Q: What is the target, and where does the binder sit?

The target sequence: MQLEDRLMILKEAGQIDEEVFTNVNKIIFMMKEEYNIELTEENGAMLVTHLSIALQRIKKGEIINQLDKEIFSQVKDNKFYKISEDIVNNIENLINVLIPFNEKVYIVMHLCALLEK

The starting minibinder: MLSKEEFRRKFREAVKDPKRPGLPIQLLVLYAFMYGEDSIEELAKDAIDLDDDDAIERAERYVRELEEGKVKYDESLEIYGPMLLEEIRRLRQ

The two are predicted to dock like this:
Amino acid sequence: MQLEDRLMILKEAGQIDEEVFTNVNKIIFMMKEEYNIELTEENGAMLVTHLSIALQRIKKGEIINQLDKEIFSQVKDNKFYKISEDIVNNIENLINVLIPFNEKVYIVMHLCALLEK
Amino acid sequence: MLSKEEFRRKFREAVKDPKRPGLPIQLLVLYAFMYGEDSIEELAKDAIDLDDDDAIERAERYVRELEEGKVKYDESLEIYGPMLLEEIRRLRQ
Repeated sequence: MQLEDRLMILKEAGQIDEEVFTNVNKIIFMMKEEYNIELTEENGAMLVTHLSIALQRIKKGEIINQLDKEIFSQVKDNKFYKISEDIVNNIENLINVLIPFNEKVYIVMHLCALLEK
Repeated sequence: MLSKEEFRRKFREAVKDPKRPGLPIQLLVLYAFMYGEDSIEELAKDAIDLDDDDAIERAERYVRELEEGKVKYDESLEIYGPMLLEEIRRLRQ
């Protein structure tokens, strides 16, 4: 299965709408073009699924609980934290969406895990 | 970043702490992201080795509250929390 197939399944299942589908595809392209990170089903399925669900949640105005401060402390100490934060900022500018702090922490976690590989 | 051994130590400490019942599952999520889903079995073994039924019951209650929507978090907790409990049940048999 390819990442685009995964996104289509999420859309057909009603998990994301057309706007979020398009925005995640833009993010996948930006990751390759600006960071030389080619997302595939093998390395990117979790990140892409999370981004899809999180962006739809943000669009709906749904709020998630804050993670324990110890979790953020671990994430912030990761050697890929700075570049992951930069990627999230570029995502915000690319798709013109403000990502709440609690959502940014999860996205950074996924990016750090991706980059550790 | 914490090593596998340091994560597992923090997980064991979190499991025993009745004041922060969500922390074990949140640490589980971070651990699974870093080391893969196969690593959840390692944390299940750690939880069993503590031989603390109250700690396991607290984790079960927290996961139930997640499933019932009483606490709202990211989907990763709703996926990995039940997986941990299933592994614990499987290994205790």

A: It is the bacterial PRD domain protein EF_0829/AHA_3910, possibly a single domain of it. The site is mostly helical, with a loop around target Asn65. All structures and binding outcomes here come from modelling, not measurement.

Q: Starting with this binder as the template, what does arginine 20 to histidine do?

A: This loop arginine forms a salt bridge with target Asp68. The variant is predicted to bind worse and has no reliable placement. Shorter, mostly neutral histidine probably cannot keep the bridge.

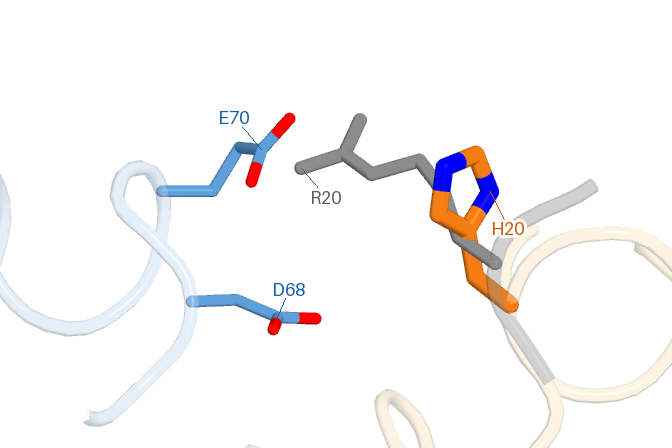
Arginine 20 to histidine near target Asp68 and Glu70, with the old side chain gray, the new orange and target residues blue. Throughout, dashed lines are the polar contacts of just the one model drawn; the description keeps to bonds found in a majority of the models.

Q: And valine 29 to phenylalanine, in helix 2?

A: The valine only grazes target Met109. Predicted binding is far weaker, with no convincing complex, perhaps because the ring has no room.

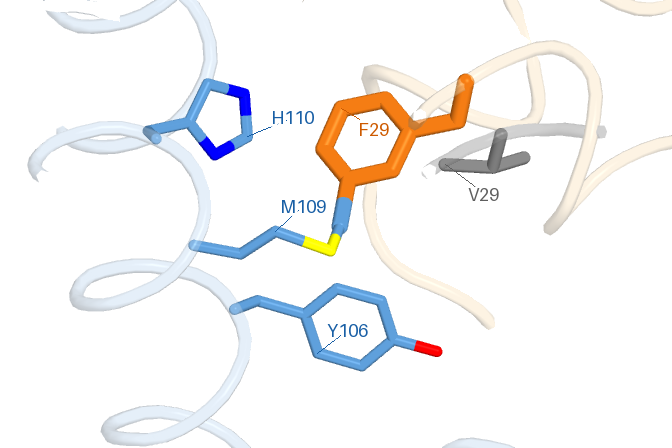
Valine 29 to phenylalanine beside target Tyr106, Met109 and His110.

Q: What about phenylalanine 33 to isoleucine?

A: This helix 2 ring rests against target Met46, Met109 and His110. Predicted affinity increases greatly, and the variant becomes the template. Isoleucine still meets Met109 and His110, while binder Met1 gains a backbone hydrogen bond with target Asp77. A smaller hydrophobic side chain may let the binder seat better.

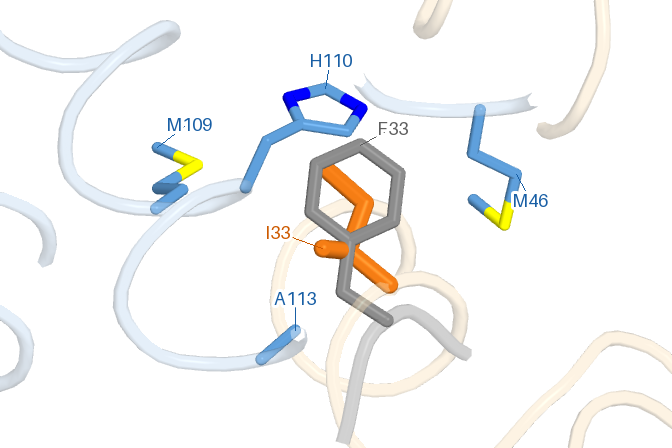
Phenylalanine 33 to isoleucine among target Met46, Met109 and His110.

Q: Suppose leucine 2 to phenylalanine, phenylalanine 7 to leucine and aspartate 74 to alanine come together?

A: In the binder's loops, Leu2 touches target Gln74, while Asp74 hydrogen-bonds to target His50, pairs with Arg57 and touches Tyr106. Binder Phe7, in helix 1, has no lasting contact. The variant is much less likely to bind, by the model. Phe2 keeps its partner, Leu7 stays uninvolved, and Ala74 retains only Tyr106. This variant alone cannot assign the blame.

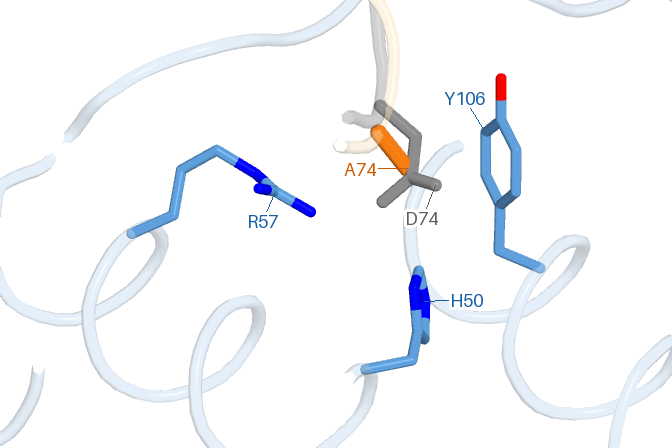
Aspartate 74 to alanine with target His50, Arg57 and Tyr106.

Q: How does serine 76 to glutamate fare?

A: The serine, in helix 5, brushes target Tyr106. The mutation is predicted to be very damaging. No dependable arrangement emerges, so crowding by the longer, charged side chain is only a guess.

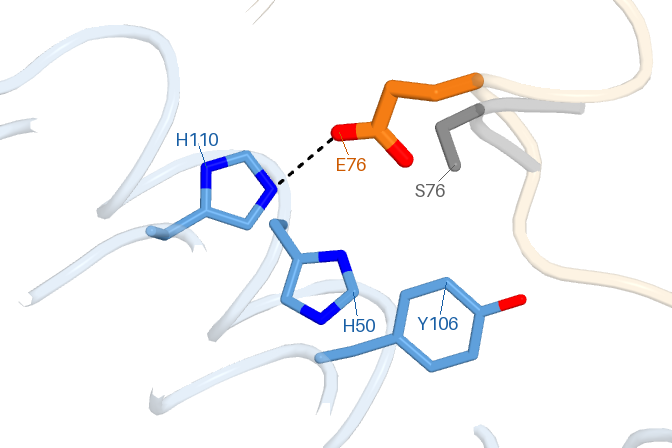
Serine 76 to glutamate near target His50, Tyr106 and His110.

Q: And aspartate 74 to alanine by itself?

A: The aspartate engages target His50, Arg57 and Tyr106, and without it predicted affinity decreases sharply. Alanine reaches only Tyr106, suggesting that the carboxylate's polar bonds matter.

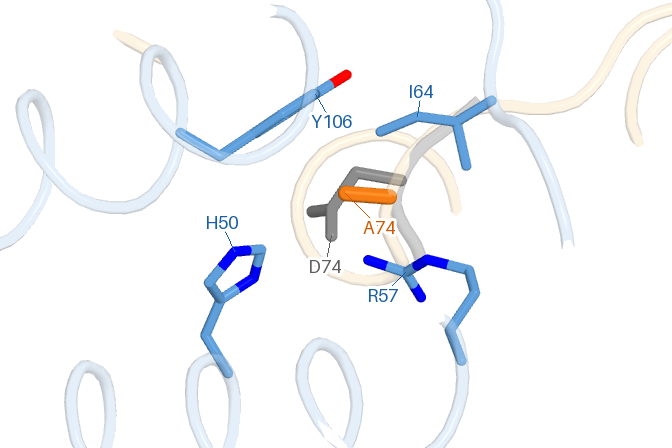
Aspartate 74 to alanine amid target His50, Arg57, Ile64 and Tyr106.

Q: Leucine 2 to phenylalanine by itself?

A: The leucine lies against target Gln74. This variant is predicted to bind far worse. The ring keeps that contact, but binder Leu30 loses Gln74 and binder Met1 loses its bond to the backbone of target Asp77. The bulk may disturb its neighbours in this template.

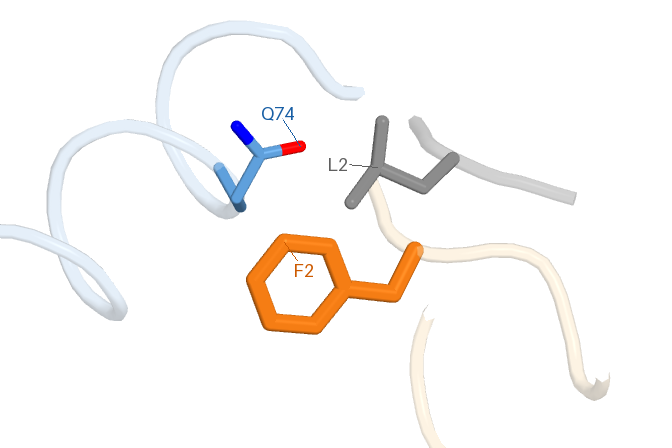
Leucine 2 to phenylalanine beside target Gln74.

Q: What happens with glutamate 75 to serine?

A: From helix 5, the glutamate hydrogen-bonds to target His50, leans on Ile53 and forms a salt bridge with Arg57. Predicted binding is much weaker, and the binder's placement is uncertain. Serine presumably lacks the necessary reach and charge.

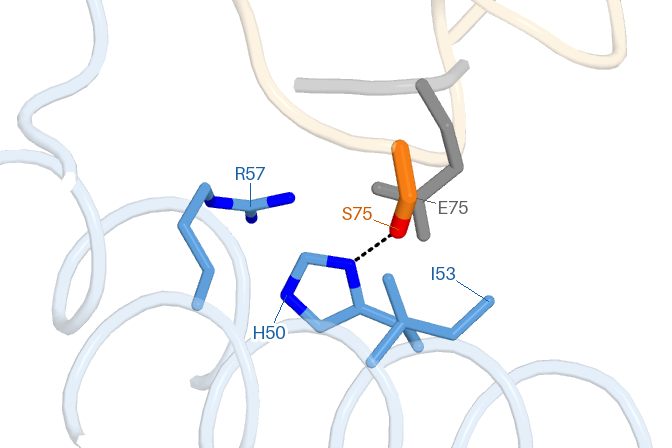
Glutamate 75 to serine facing target His50, Ile53 and Arg57.

Q: And glutamate 75 to aspartate?

A: The same glutamate contacts are at stake, and predicted affinity decreases steeply. Aspartate keeps target Ile53 and Arg57 but misses the His50 hydrogen bond. Charge alone seems insufficient when the side chain is a carbon shorter.

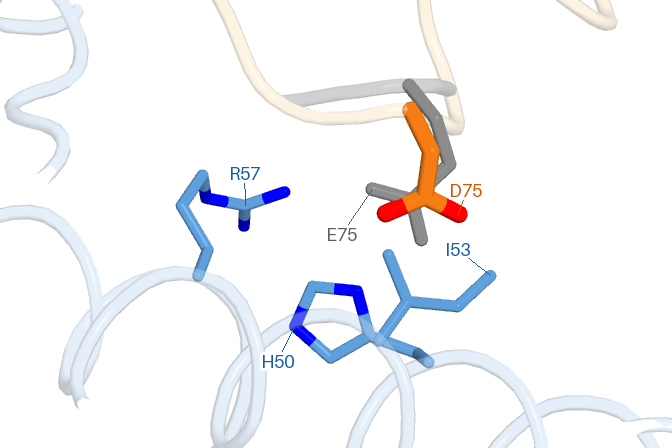
Glutamate 75 to aspartate facing target His50, Ile53 and Arg57.

Q: What of tyrosine 73 to serine?

A: This loop tyrosine lies on target Asn65 and Leu67. By the model, the variant is far less likely to bind. Serine merely skims target Ile64, Asn65 and Tyr106, probably too small to replace the ring's broad surface.

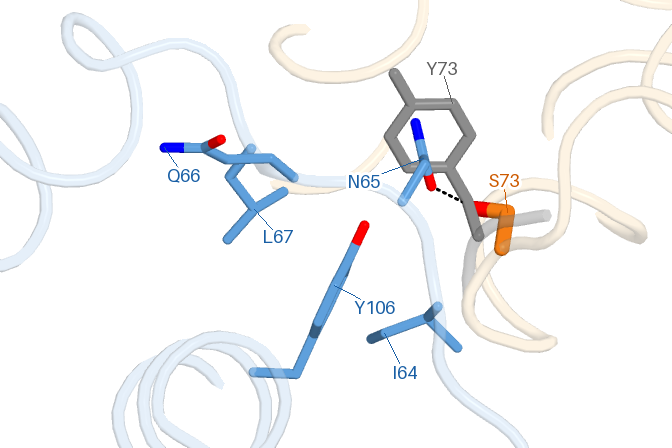
Tyrosine 73 to serine near target Ile64, Asn65, Leu67 and Tyr106.

Q: Isoleucine 33 to threonine?

A: The isoleucine sits against target Met109 and His110. Predicted binding is weaker. Threonine touches both, but is smaller and more polar. Taken with phenylalanine, this suggests a preference for medium hydrophobic bulk.

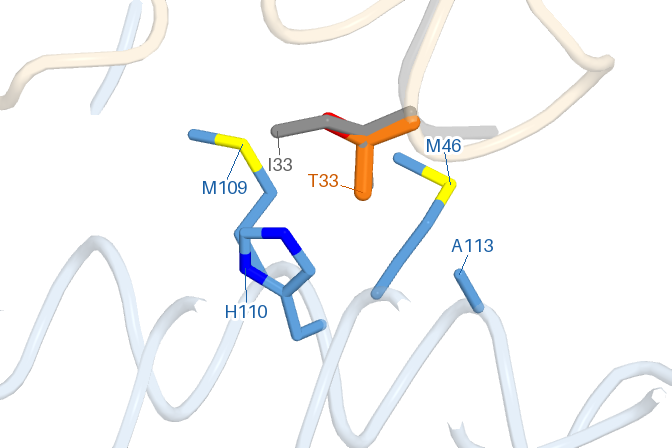
Isoleucine 33 to threonine among target Met46, Met109 and His110.

Q: How about methionine 1 to histidine?

A: The terminal methionine touches target Asn78 and bonds to Asp77 through its backbone. The mutation is predicted to be highly damaging, leaving no trustworthy complex. A rigid ring may fit less easily than a flexible chain.

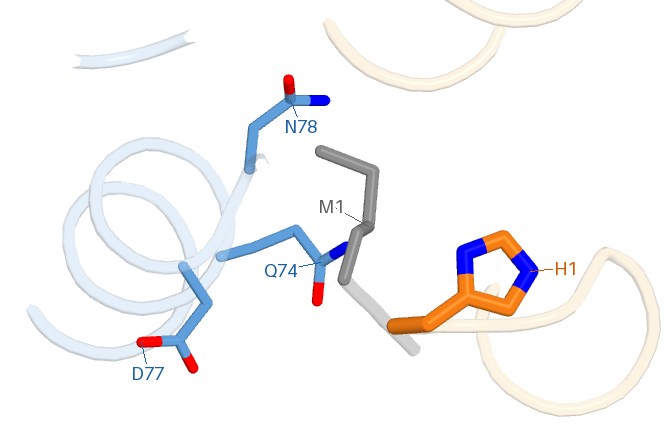
Methionine 1 to histidine near target Gln74, Asp77 and Asn78.

Q: And valine 71 to leucine?

A: This loop valine hardly reaches target Asn65. The variant is predicted to bind better and becomes the template. Leucine's contact is just as faint, so the contacts do not explain the gain.

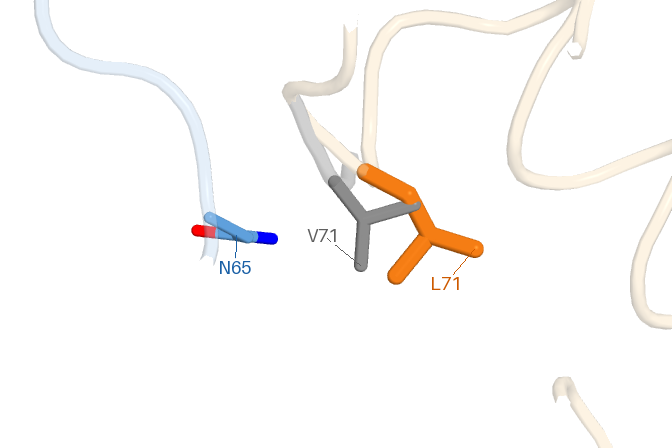
Valine 71 to leucine beside target Asn65.

Q: What about combining leucine 2 to phenylalanine, alanine 59 to methionine and glutamate 87 to alanine?

A: Binder Leu2 touches target Gln74, while Ala59 in helix 4 and Glu87 in helix 5 make no persistent target contact. The combination is predicted to be advantageous, and all three enter the template. Phe2 stays on Gln74 and the other two remain off the interface. Binder Leu30 gains target Val75, while binder Asp74 loses target His50. No single mutation earns the credit, especially as Phe2 alone fares badly in an earlier template.

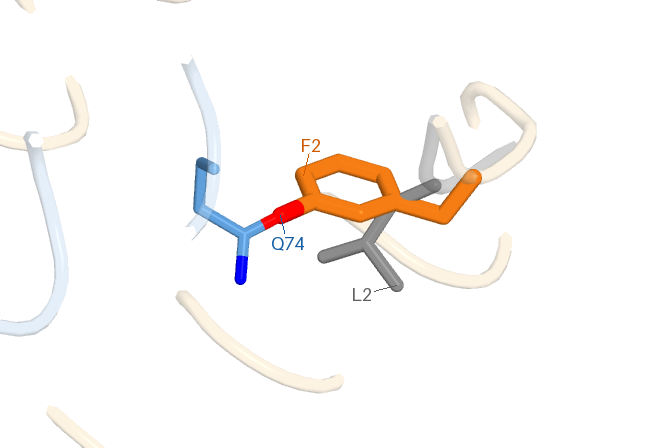
Leucine 2 to phenylalanine next to target Gln74.

Q: What does serine 76 to glutamate do in this template?

A: The serine still just brushes target Tyr106. Predicted affinity decreases. Glutamate hydrogen-bonds to target His50 and His110, but binder Met1 loses its backbone bond with target Asp77. As before, accommodating a larger, charged group may cost more than it returns.

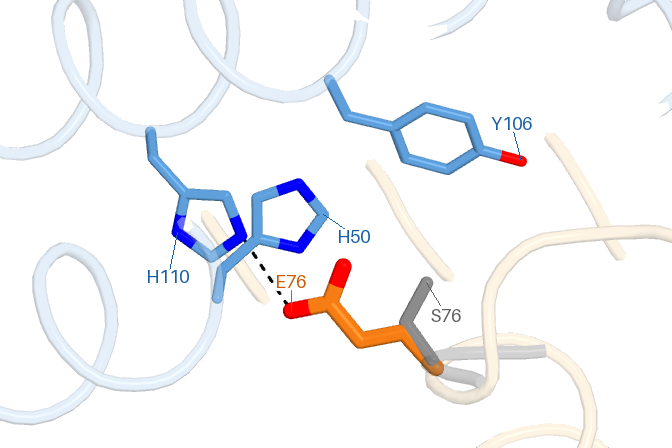
Serine 76 to glutamate with target His50, Tyr106 and His110.

Q: And methionine 34 to phenylalanine?

A: From helix 2, the methionine covers target Cys112, Ala113 and Glu116. The mutation is predicted to be tolerated, with about the same result, and the template stays. The ring meets the same residues, so this patch seems to accept either hydrophobic shape.

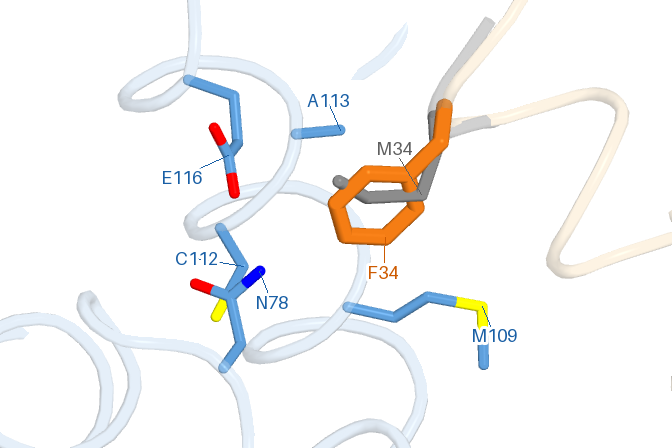
Methionine 34 to phenylalanine by target Cys112, Ala113 and Glu116.

Q: Leucine 30 to isoleucine?

A: This helix 2 leucine nestles against target Gln74, Val75 and Met109. The variant is predicted to bind worse. Isoleucine keeps Met109 but trades the others for target Ile71, probably because branching nearer the backbone redirects its bulk.

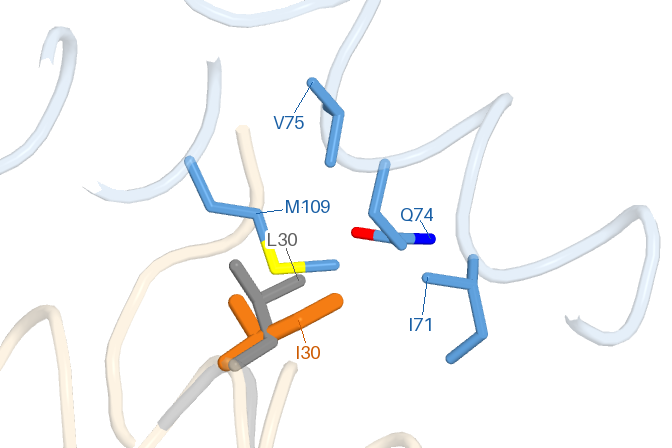
Leucine 30 to isoleucine among target Ile71, Gln74, Val75 and Met109.

Q: Which design comes out best?

A: The one carrying Phe2, Ile33, Met59, Leu71 and Ala87. It has a confidently modelled interface and is predicted to bind far better than the start.

Its sequence: MFSKEEFRRKFREAVKDPKRPGLPIQLLVLYAIMYGEDSIEELAKDAIDLDDDDAIERMERYVRELEEGKLKYDESLEIYGPMLLEAIRRLRQ

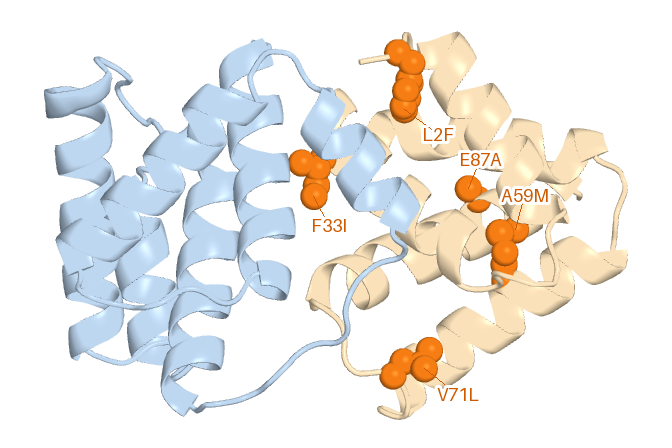
The final complex, target pale blue and binder pale orange, with side chains that differ from the start as orange spheres.

Q: So what does this target want from a binder?

A: The predictions favor a hydrophobic face on helix 2 against target Ile71, Val75, Met109 and Ala113. Alongside binder Leu23 and Leu27, that means leucine at 30, isoleucine at 33, and methionine or phenylalanine at 34. Around it they favor binder Met1 by target Asp77 and Asn78, Arg20 paired with target Asp68, Tyr73 on target Asn65 and Leu67, and Asp74 paired with target Arg57. Glutamate is preferred at 75, although it is not among the final model's contacts.

They disfavor phenylalanine at binder positions 29 and 33, threonine at 33, isoleucine at 30, histidine at 1 or 20, glutamate at 76, and shortened side chains at 73 to 75.